# Tuning a nanobody against an XRE family transcriptional regulator

The surface this nanobody covers is a largely helical face of an XRE family transcriptional regulator from Haemophilus parahaemolyticus. One helix runs through the site, presenting a glutamate near one end, small side chains in the middle and amides near the other end. Beside it lie a leucine, a methionine and a group of arginines. Both the framework and the binding loops of the nanobody meet this face.

Target sequence: MDNLKPNAKEFYNPSPEYISGLIAIIQNKTGFSLAKIDYMLGLSRGTLRNYMRDPQTDERYRPHPYTVQFTLEELIKNLQAEKSE

Starting nanobody: QVQLQESGGGLVQAGGSLRLSCAASGNLSGLIATGWYRQAPGKEREFVAGILRSGGTGYADSVKGRFTISRDNAKNTVYLQMNSLKPEDTAVYYCAVLIRDYDDDNDLGLYWGQGTQVTVSS

The two are predicted to dock like this:
Amino acid sequence: MDNLKPNAKEFYNPSPEYISGLIAIIQNKTGFSLAKIDYMLGLSRGTLRNYMRDPQTDERYRPHPYTVQFTLEELIKNLQAEKSE
Amino acid sequence: QVQLQESGGGLVQAGGSLRLSCAASGNLSGLIATGWYRQAPGKEREFVAGILRSGGTGYADSVKGRFTISRDNAKNTVYLQMNSLKPEDTAVYYCAVLIRDYDDDNDLGLYWGQGTQVTVSS
Repeated sequence: MDNLKPNAKEFYNPSPEYISGLIAIIQNKTGFSLAKIDYMLGLSRGTLRNYMRDPQTDERYRPHPYTVQFTLEELIKNLQAEKSE
Repeated sequence: QVQLQESGGGLVQAGGSLRLSCAASGNLSGLIATGWYRQAPGKEREFVAGILRSGGTGYADSVKGRFTISRDNAKNTVYLQMNSLKPEDTAVYYCAVLIRDYDDDNDLGLYWGQGTQVTVSS
């Protein structure tokens, strides 16, 4: 069965708190602005910010897709594997 | 500018509990989220738990069901209740706040506390 959807439902964490935490780790490690992280992921400026807005009070909130979560998680792994050479 | 002070760390036996506190002072008007992070010796800092301004919470999978983040808005203090502690939870725990950039809503200020040690013995 050929399924083009992500098959990682058990790994998806839809909370804006979680994606905010991933971004904080990246910023701590790199010093990158949020806009730079948007750019690196091929996202338009402001996309990551919308994933971190308050879903109860801000109509600009958008839940992050798993693909964004996965990409940020992989970026962190690469940063944590930093060159030891 | 924002200042954070963690407290509540210490030595505890496996299976035990601790409650960490993160007291915030300064200008929090643009607050997006407060979170707890941890860094074990020789490892990179990792996300543990976070709470949005509205009170929504999120957790790393490794702590879900064992740790609870909460906020007392009157005290500008965020707590991390850590239950069922394991030796692998041993780390320096940091709190951090994400604050909206004054001039650019699409950028962030990030402020860290100095950390509190949690040691879980077997």

All structures here are predicted, and each outcome is computed from the modelled interface rather than measured. Residues are numbered sequentially along each chain, without an antibody numbering scheme. Each trial modifies the running best, which at first is the starting nanobody.

Trial 1. G56S adds a small polar side chain to CDR2, where the binder's Gly56 only grazes target Glu17. Computed binding goes up sharply, and the variant becomes the running best. Ser56 forms a hydrogen bond to Glu17, and the binder's nearby Leu52 now rests against target Asp54. The hydroxyl probably helps by giving the carboxylate a partner, and replacing a flexible glycine may also steady the loop.

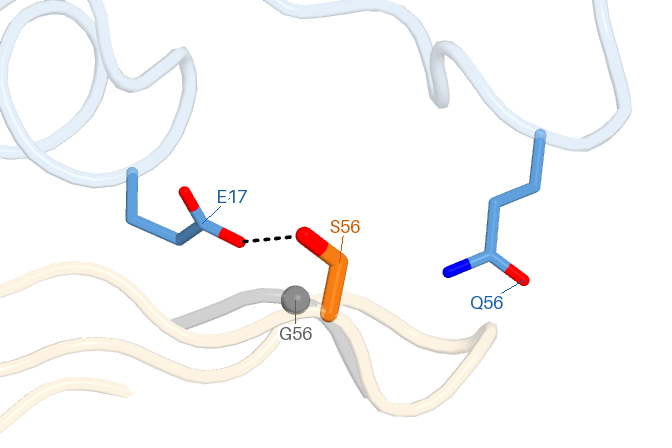
G56S beside target Glu17 and Gln56, with the old residue in gray, the new side chain in orange and the target's residues in blue. Each close-up shows one of several predicted models, with close polar atoms joined by dashes; the description keeps to bonds found in a majority of the models.

Trial 2. L52S/L98I changes two binder leucines: Leu52 of CDR2 lies against target Pro16, Glu17 and Asp54, while Leu98 of CDR3 covers target Ser20 and Ala24. By the model, the variant is far less likely to bind, and it is set aside. No reliable pose emerges, so new contacts cannot be read. Serine gives up nonpolar surface and isoleucine branches closer to the backbone, so either swap could spoil the fit.

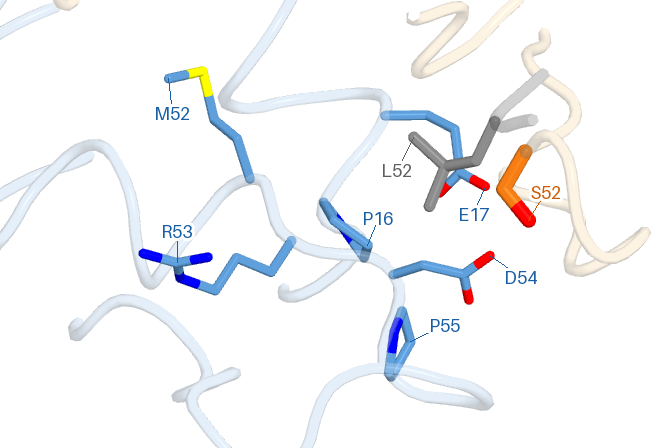
L52S with target Pro16, Glu17 and the stretch from Met52 to Pro55.

Trial 3. In S54D/L110M, the first swap replaces a CDR2 serine that hydrogen-bonds to target Asp54. The second replaces a CDR3 leucine in contact with target Ala24, Gln27 and Asn28. Computed binding goes down steeply, leaving the running best unchanged. The complex cannot be modelled with confidence. Repulsion between the new aspartate and the target's aspartate is a plausible cause, although the methionine may contribute.

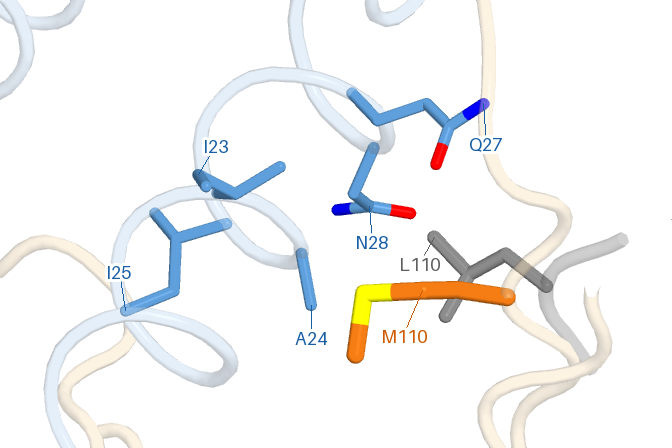
L110M laid onto the earlier design's pose, near target Ala24, Gln27 and Asn28.

Trial 4. D105S removes a negative charge from CDR3, where Asp105 forms salt bridges with target Arg49 and Arg53. The model makes this design much less likely to bind, so the aspartate stays. The variant has no dependable placement on the target. Serine can hydrogen-bond but cannot offset an arginine's charge, which suggests that the design at this stage relies on that charge pairing.

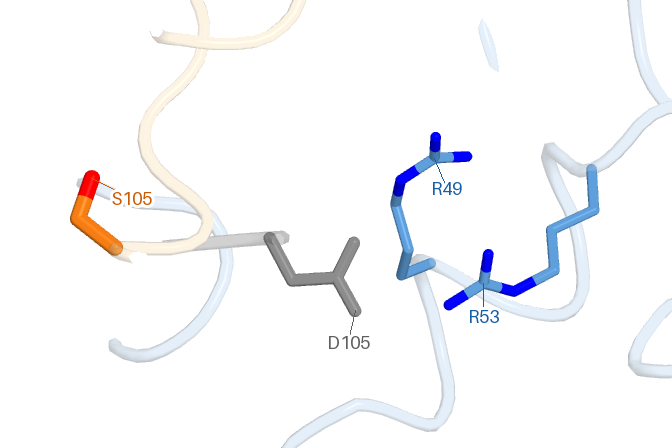
D105S laid onto the earlier design's pose, with target Arg49 and Arg53.

Trial 5. L110D puts a carboxylate in place of the CDR3 leucine that lies over target Ala24, Gln27 and Asn28. There is a large drop in computed binding, and the swap is discarded. The predicted arrangement is too uncertain to show contacts. A likely difficulty is that aspartate would have to shed water against an uncharged patch, with no positive partner among these residues to repay the cost.

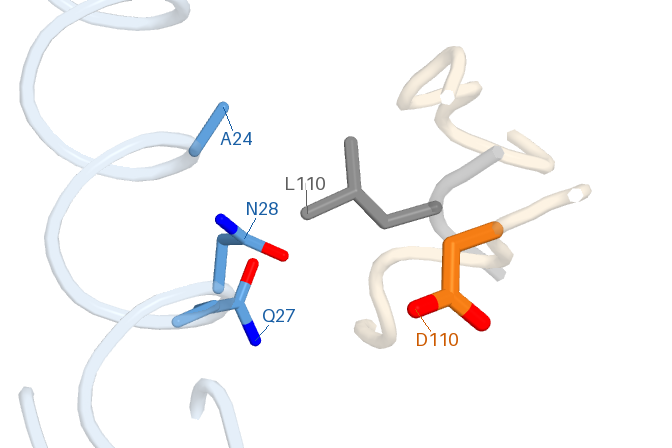
L110D with target Ala24, Gln27 and Asn28.

Trial 6. G50L/L52R enlarges two CDR2 residues: Gly50, which just brushes target Glu17, and Leu52, which sits against target Pro16, Glu17 and Asp54. The pair is far less likely to bind, by the model, and is not kept. No trustworthy complex results. Arginine might seem suited to these acidic neighbours, but charge helps only if the side chain fits, and either swap could crowd the area around Glu17.

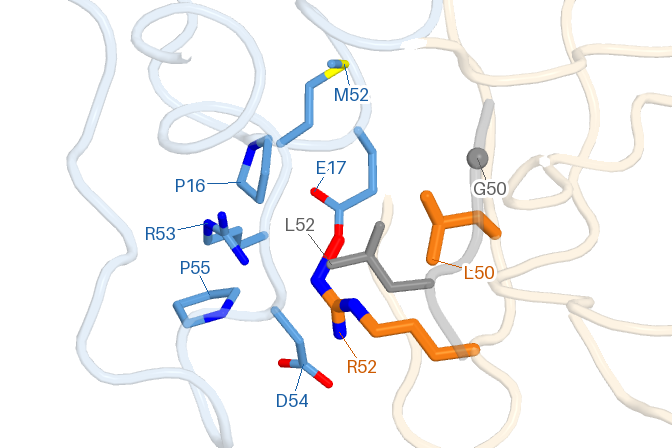
G50L/L52R near target Pro16, Glu17 and Asp54.

Trial 7. D104K/L108S alters CDR3, where Asp104 makes a salt bridge to target Arg53. The binder's Leu108 nestles against target Leu34 and Met52, and its backbone hydrogen-bonds to target Gln27. Computed binding falls a long way, and the running best stands. The model settles on no clear pose. Lysine would face a like charge and serine would uncover a hydrophobic patch, but the trial cannot separate these effects.

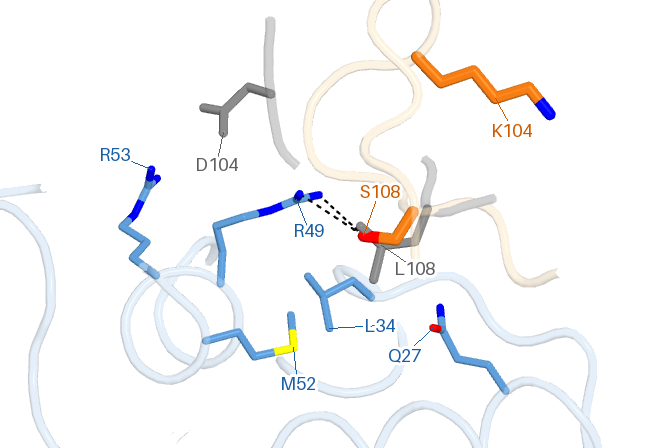
D104K/L108S with target Gln27, Leu34, Arg49, Met52 and Arg53.

Trial 8. G50K/S54N places lysine at the CDR2 glycine that skims target Glu17, and asparagine at the serine bonded to target Asp54. By the model, binding becomes much less likely, so neither swap carries forward. The nanobody's position is left uncertain. As in trial 6, there may be too little room for a large side chain at binder position 50, though losing the serine's hydrogen bond could matter as well.

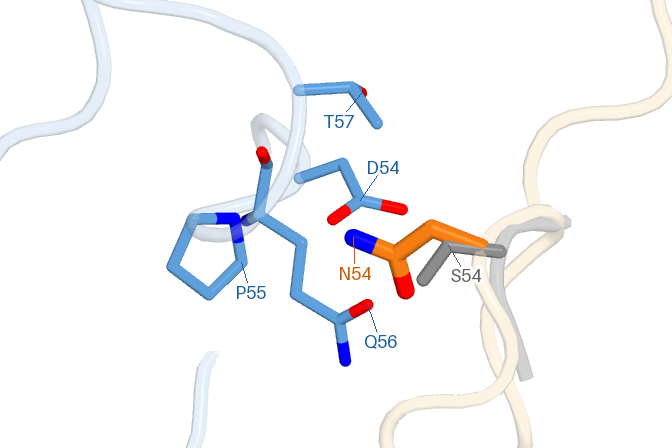
S54N laid onto the earlier design's pose, beside target Asp54, Pro55, Gln56 and Thr57.

Trial 9. S54M/Y59R again replaces the CDR2 serine that bonds to target Asp54, together with the binder's Tyr59, which has a backbone hydrogen bond to target Asn13. Computed binding goes down markedly, and the variant is dropped. Its contacts cannot be assigned reliably. Methionine cannot donate the serine's hydrogen bond, which is one possible cause. However, this swap, like S54D and S54N, comes with a second change, so the serine's own importance is unproven.

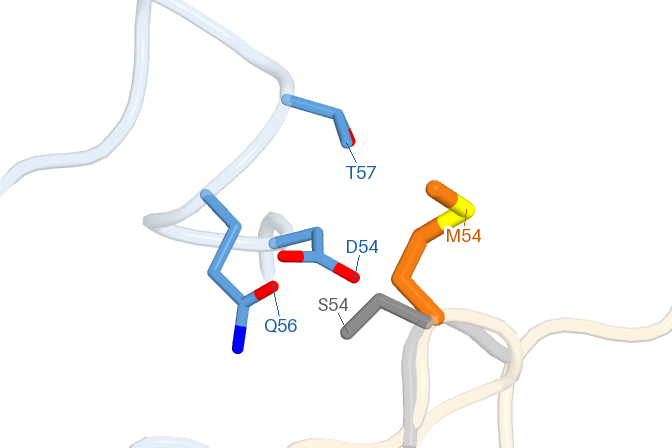
S54M laid onto the earlier design's pose, with target Asp54, Gln56 and Thr57.

Trial 10. L52V shortens the CDR2 leucine that touches target Pro16, Glu17 and Asp54, while keeping it hydrophobic. The design is far less likely to bind, by the model, and leucine is retained. No convincing pose is found. Valine is a carbon shorter and branches next to the backbone, so it probably cannot reach the same surface.

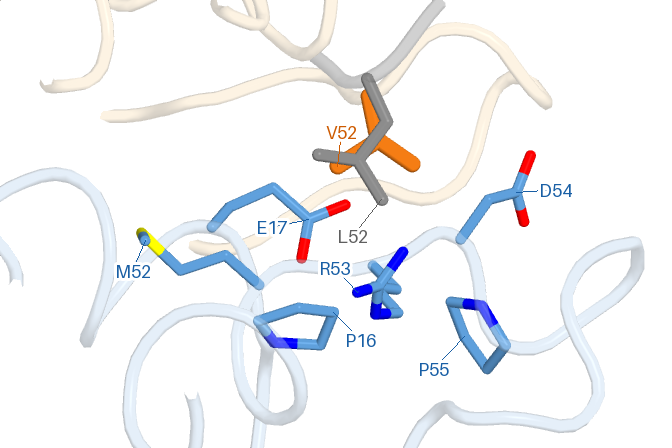
L52V near target Pro16, Glu17 and Asp54.

Trial 11. L52W puts a broad aromatic side chain at the same binder position, in place of the leucine against target Pro16, Glu17 and Asp54. Computed binding again goes down heavily, and the running best holds. The model cannot place this variant securely either, perhaps because tryptophan is too bulky. Together with trial 10, the result suggests that size and shape matter here beyond hydrophobicity alone.

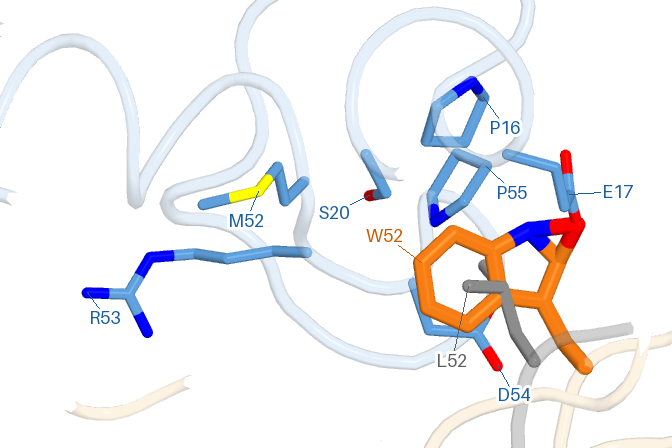
L52W with target Pro16, Glu17, Ser20 and the stretch from Met52 to Pro55.

Trial 12. D104E lengthens the CDR3 aspartate paired with target Arg53 by one methylene group, preserving its charge. The model finds the variant much less likely to bind, and it is rejected. There is no well-defined complex to inspect. The existing contacts do not explain so large a loss, since glutamate could also form a salt bridge, though the loop may depend on aspartate's shorter reach.

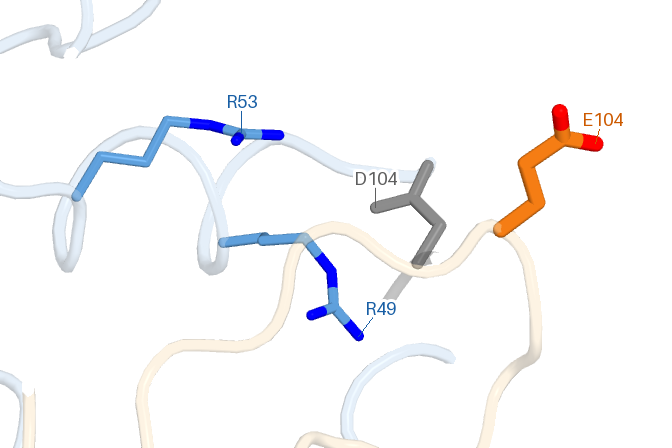
D104E with target Arg49 and Arg53.

Trial 13. Y59H substitutes a smaller ring for the CDR2 tyrosine that makes a backbone hydrogen bond to target Asn13. Computed binding goes down, so tyrosine remains. His59 keeps the same backbone bond, and the contacts therefore do not account for the decline.

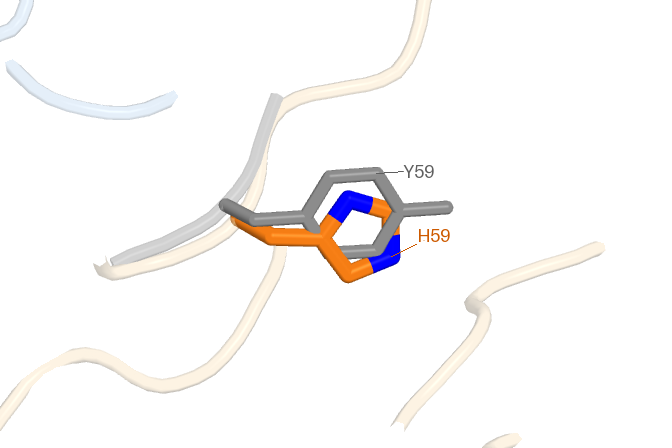
Y59H, with no target residue close enough to be drawn.

Trial 14. S56F exchanges the CDR2 serine from trial 1, which hydrogen-bonds to target Glu17, for phenylalanine. By the model, this design is far less likely to bind, and Ser56 stays. The prediction offers no firm pose. Phenylalanine has no hydroxyl and would bring a large nonpolar ring up to a carboxylate. Serine's advantage over both glycine and phenylalanine points to a preference for a small hydrogen-bond donor.

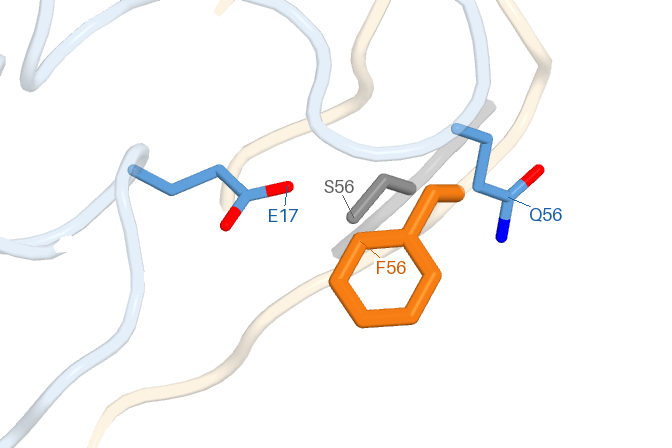
S56F beside target Glu17 and Gln56.

Trial 15. A33L enlarges a CDR1 alanine that has no consistent contact with the target. Computed binding goes up by a large margin, and Leu33 joins Ser56 in the running best. The leucine reaches target Glu17 and Ser20. It probably fills a space over the helix that alanine leaves open, for even polar residues offer methylene groups on which a leucine can rest.

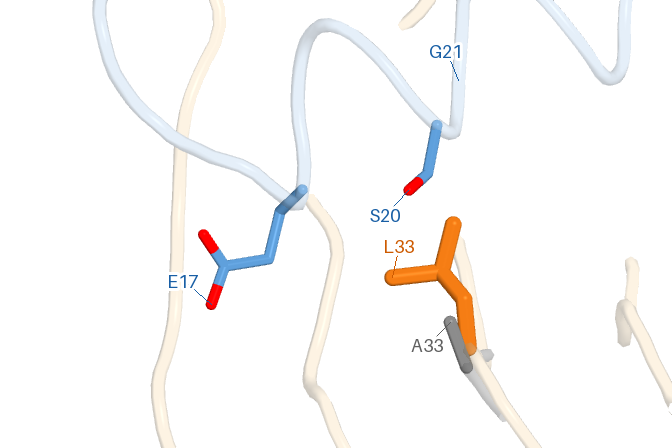
A33L with target Glu17, Ser20 and Gly21.

Trial 16. R100E/L110N makes two changes in CDR3. The binder's Arg100 sits close to the like charges of target Arg49 and Arg53, and its Leu110 lies over target Ala24, Gln27 and Asn28. The variant is more likely to bind, by the model, and both swaps carry forward. Glu100 lies against Arg49 and forms a salt bridge with it, while Asn110 hydrogen-bonds to Gln27 and to the backbone of Ala24. In the binder's framework, Arg45 gains contact with target Ile25 and a hydrogen bond to target Asn28, and Trp112 loses its hydrogen bond to Asn28 but now touches Ala24. Turning repulsion into attraction plausibly helps. Asparagine, unlike the aspartate of trial 5, is neutral and can donate hydrogen bonds, which may suit this patch. Neither swap is tested alone, so the gain belongs to the pair.

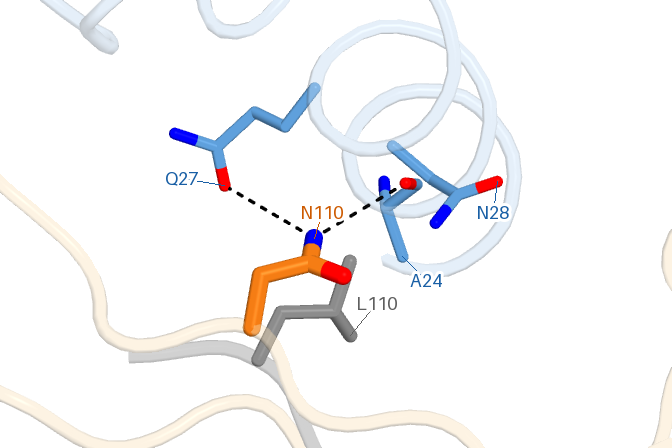
L110N with target Ala24, Gln27 and Asn28.

Trial 17. T57I/D105L introduces two hydrophobic side chains. Thr57 of CDR2 hydrogen-bonds through its backbone to target Glu17, and Asp105 of CDR3 by now has no persistent target contact. Computed binding is essentially unchanged, so the running best is kept. Ile57 preserves the backbone bond, Leu105 finds no steady partner, and the binder's Asn110 loses its hydrogen bond to target Gln27. The contrast with trial 4 suggests that Asp105 matters while it pairs with the target's arginines, a role that the binder's Glu100 may have taken over.

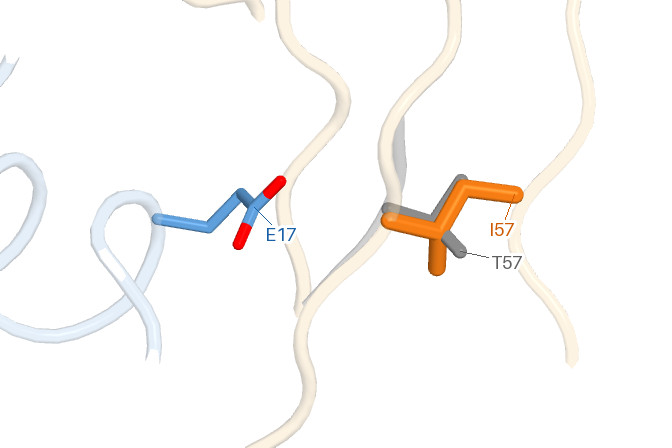
T57I beside target Glu17.

The best design overall is that of trial 16, which carries A33L/G56S/R100E/L110N. By the model, it is far more likely to bind than the starting nanobody, and its interface is predicted with confidence.

Final nanobody: QVQLQESGGGLVQAGGSLRLSCAASGNLSGLILTGWYRQAPGKEREFVAGILRSGSTGYADSVKGRFTISRDNAKNTVYLQMNSLKPEDTAVYYCAVLIEDYDDDNDLGNYWGQGTQVTVSS

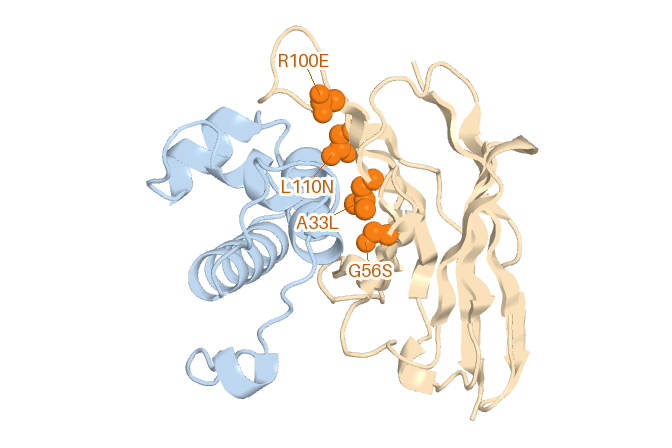
The whole final complex, with the target in pale blue, the binder in pale orange and the side chains that differ from the start as orange spheres.

The predictions favor a binder that closely covers the target helix from Glu17 to Asn28. Around target Glu17, they favor leucines at binder positions 33 and 52 and a small hydrogen-bond donor, serine, at 56. Nearby, binder positions 57 and 59 supply backbone hydrogen bonds, with tyrosine preferred to histidine at 59, and the binder's Ser54 bonds to target Asp54. The binder's aromatic Tyr37, Phe47 and Trp112 cover the helix along with its Leu98, while its Leu108 provides a nonpolar partner for target Leu34 and Met52. An acid at binder position 100, facing target Arg49, is favored in combination with a neutral amide at 110.

The predictions argue against shrinking or enlarging the binder's Leu52, placing a bulky ring at 56 or an acid at 110, and lengthening Asp104 while it pairs with target Arg53. Large residues at binder position 50 and replacements for Ser54 or Leu108 also look unfavorable, though only on the evidence of paired swaps. Finally, they favor keeping an acidic partner for the target's arginines, although which CDR3 position provides it can change as the design develops.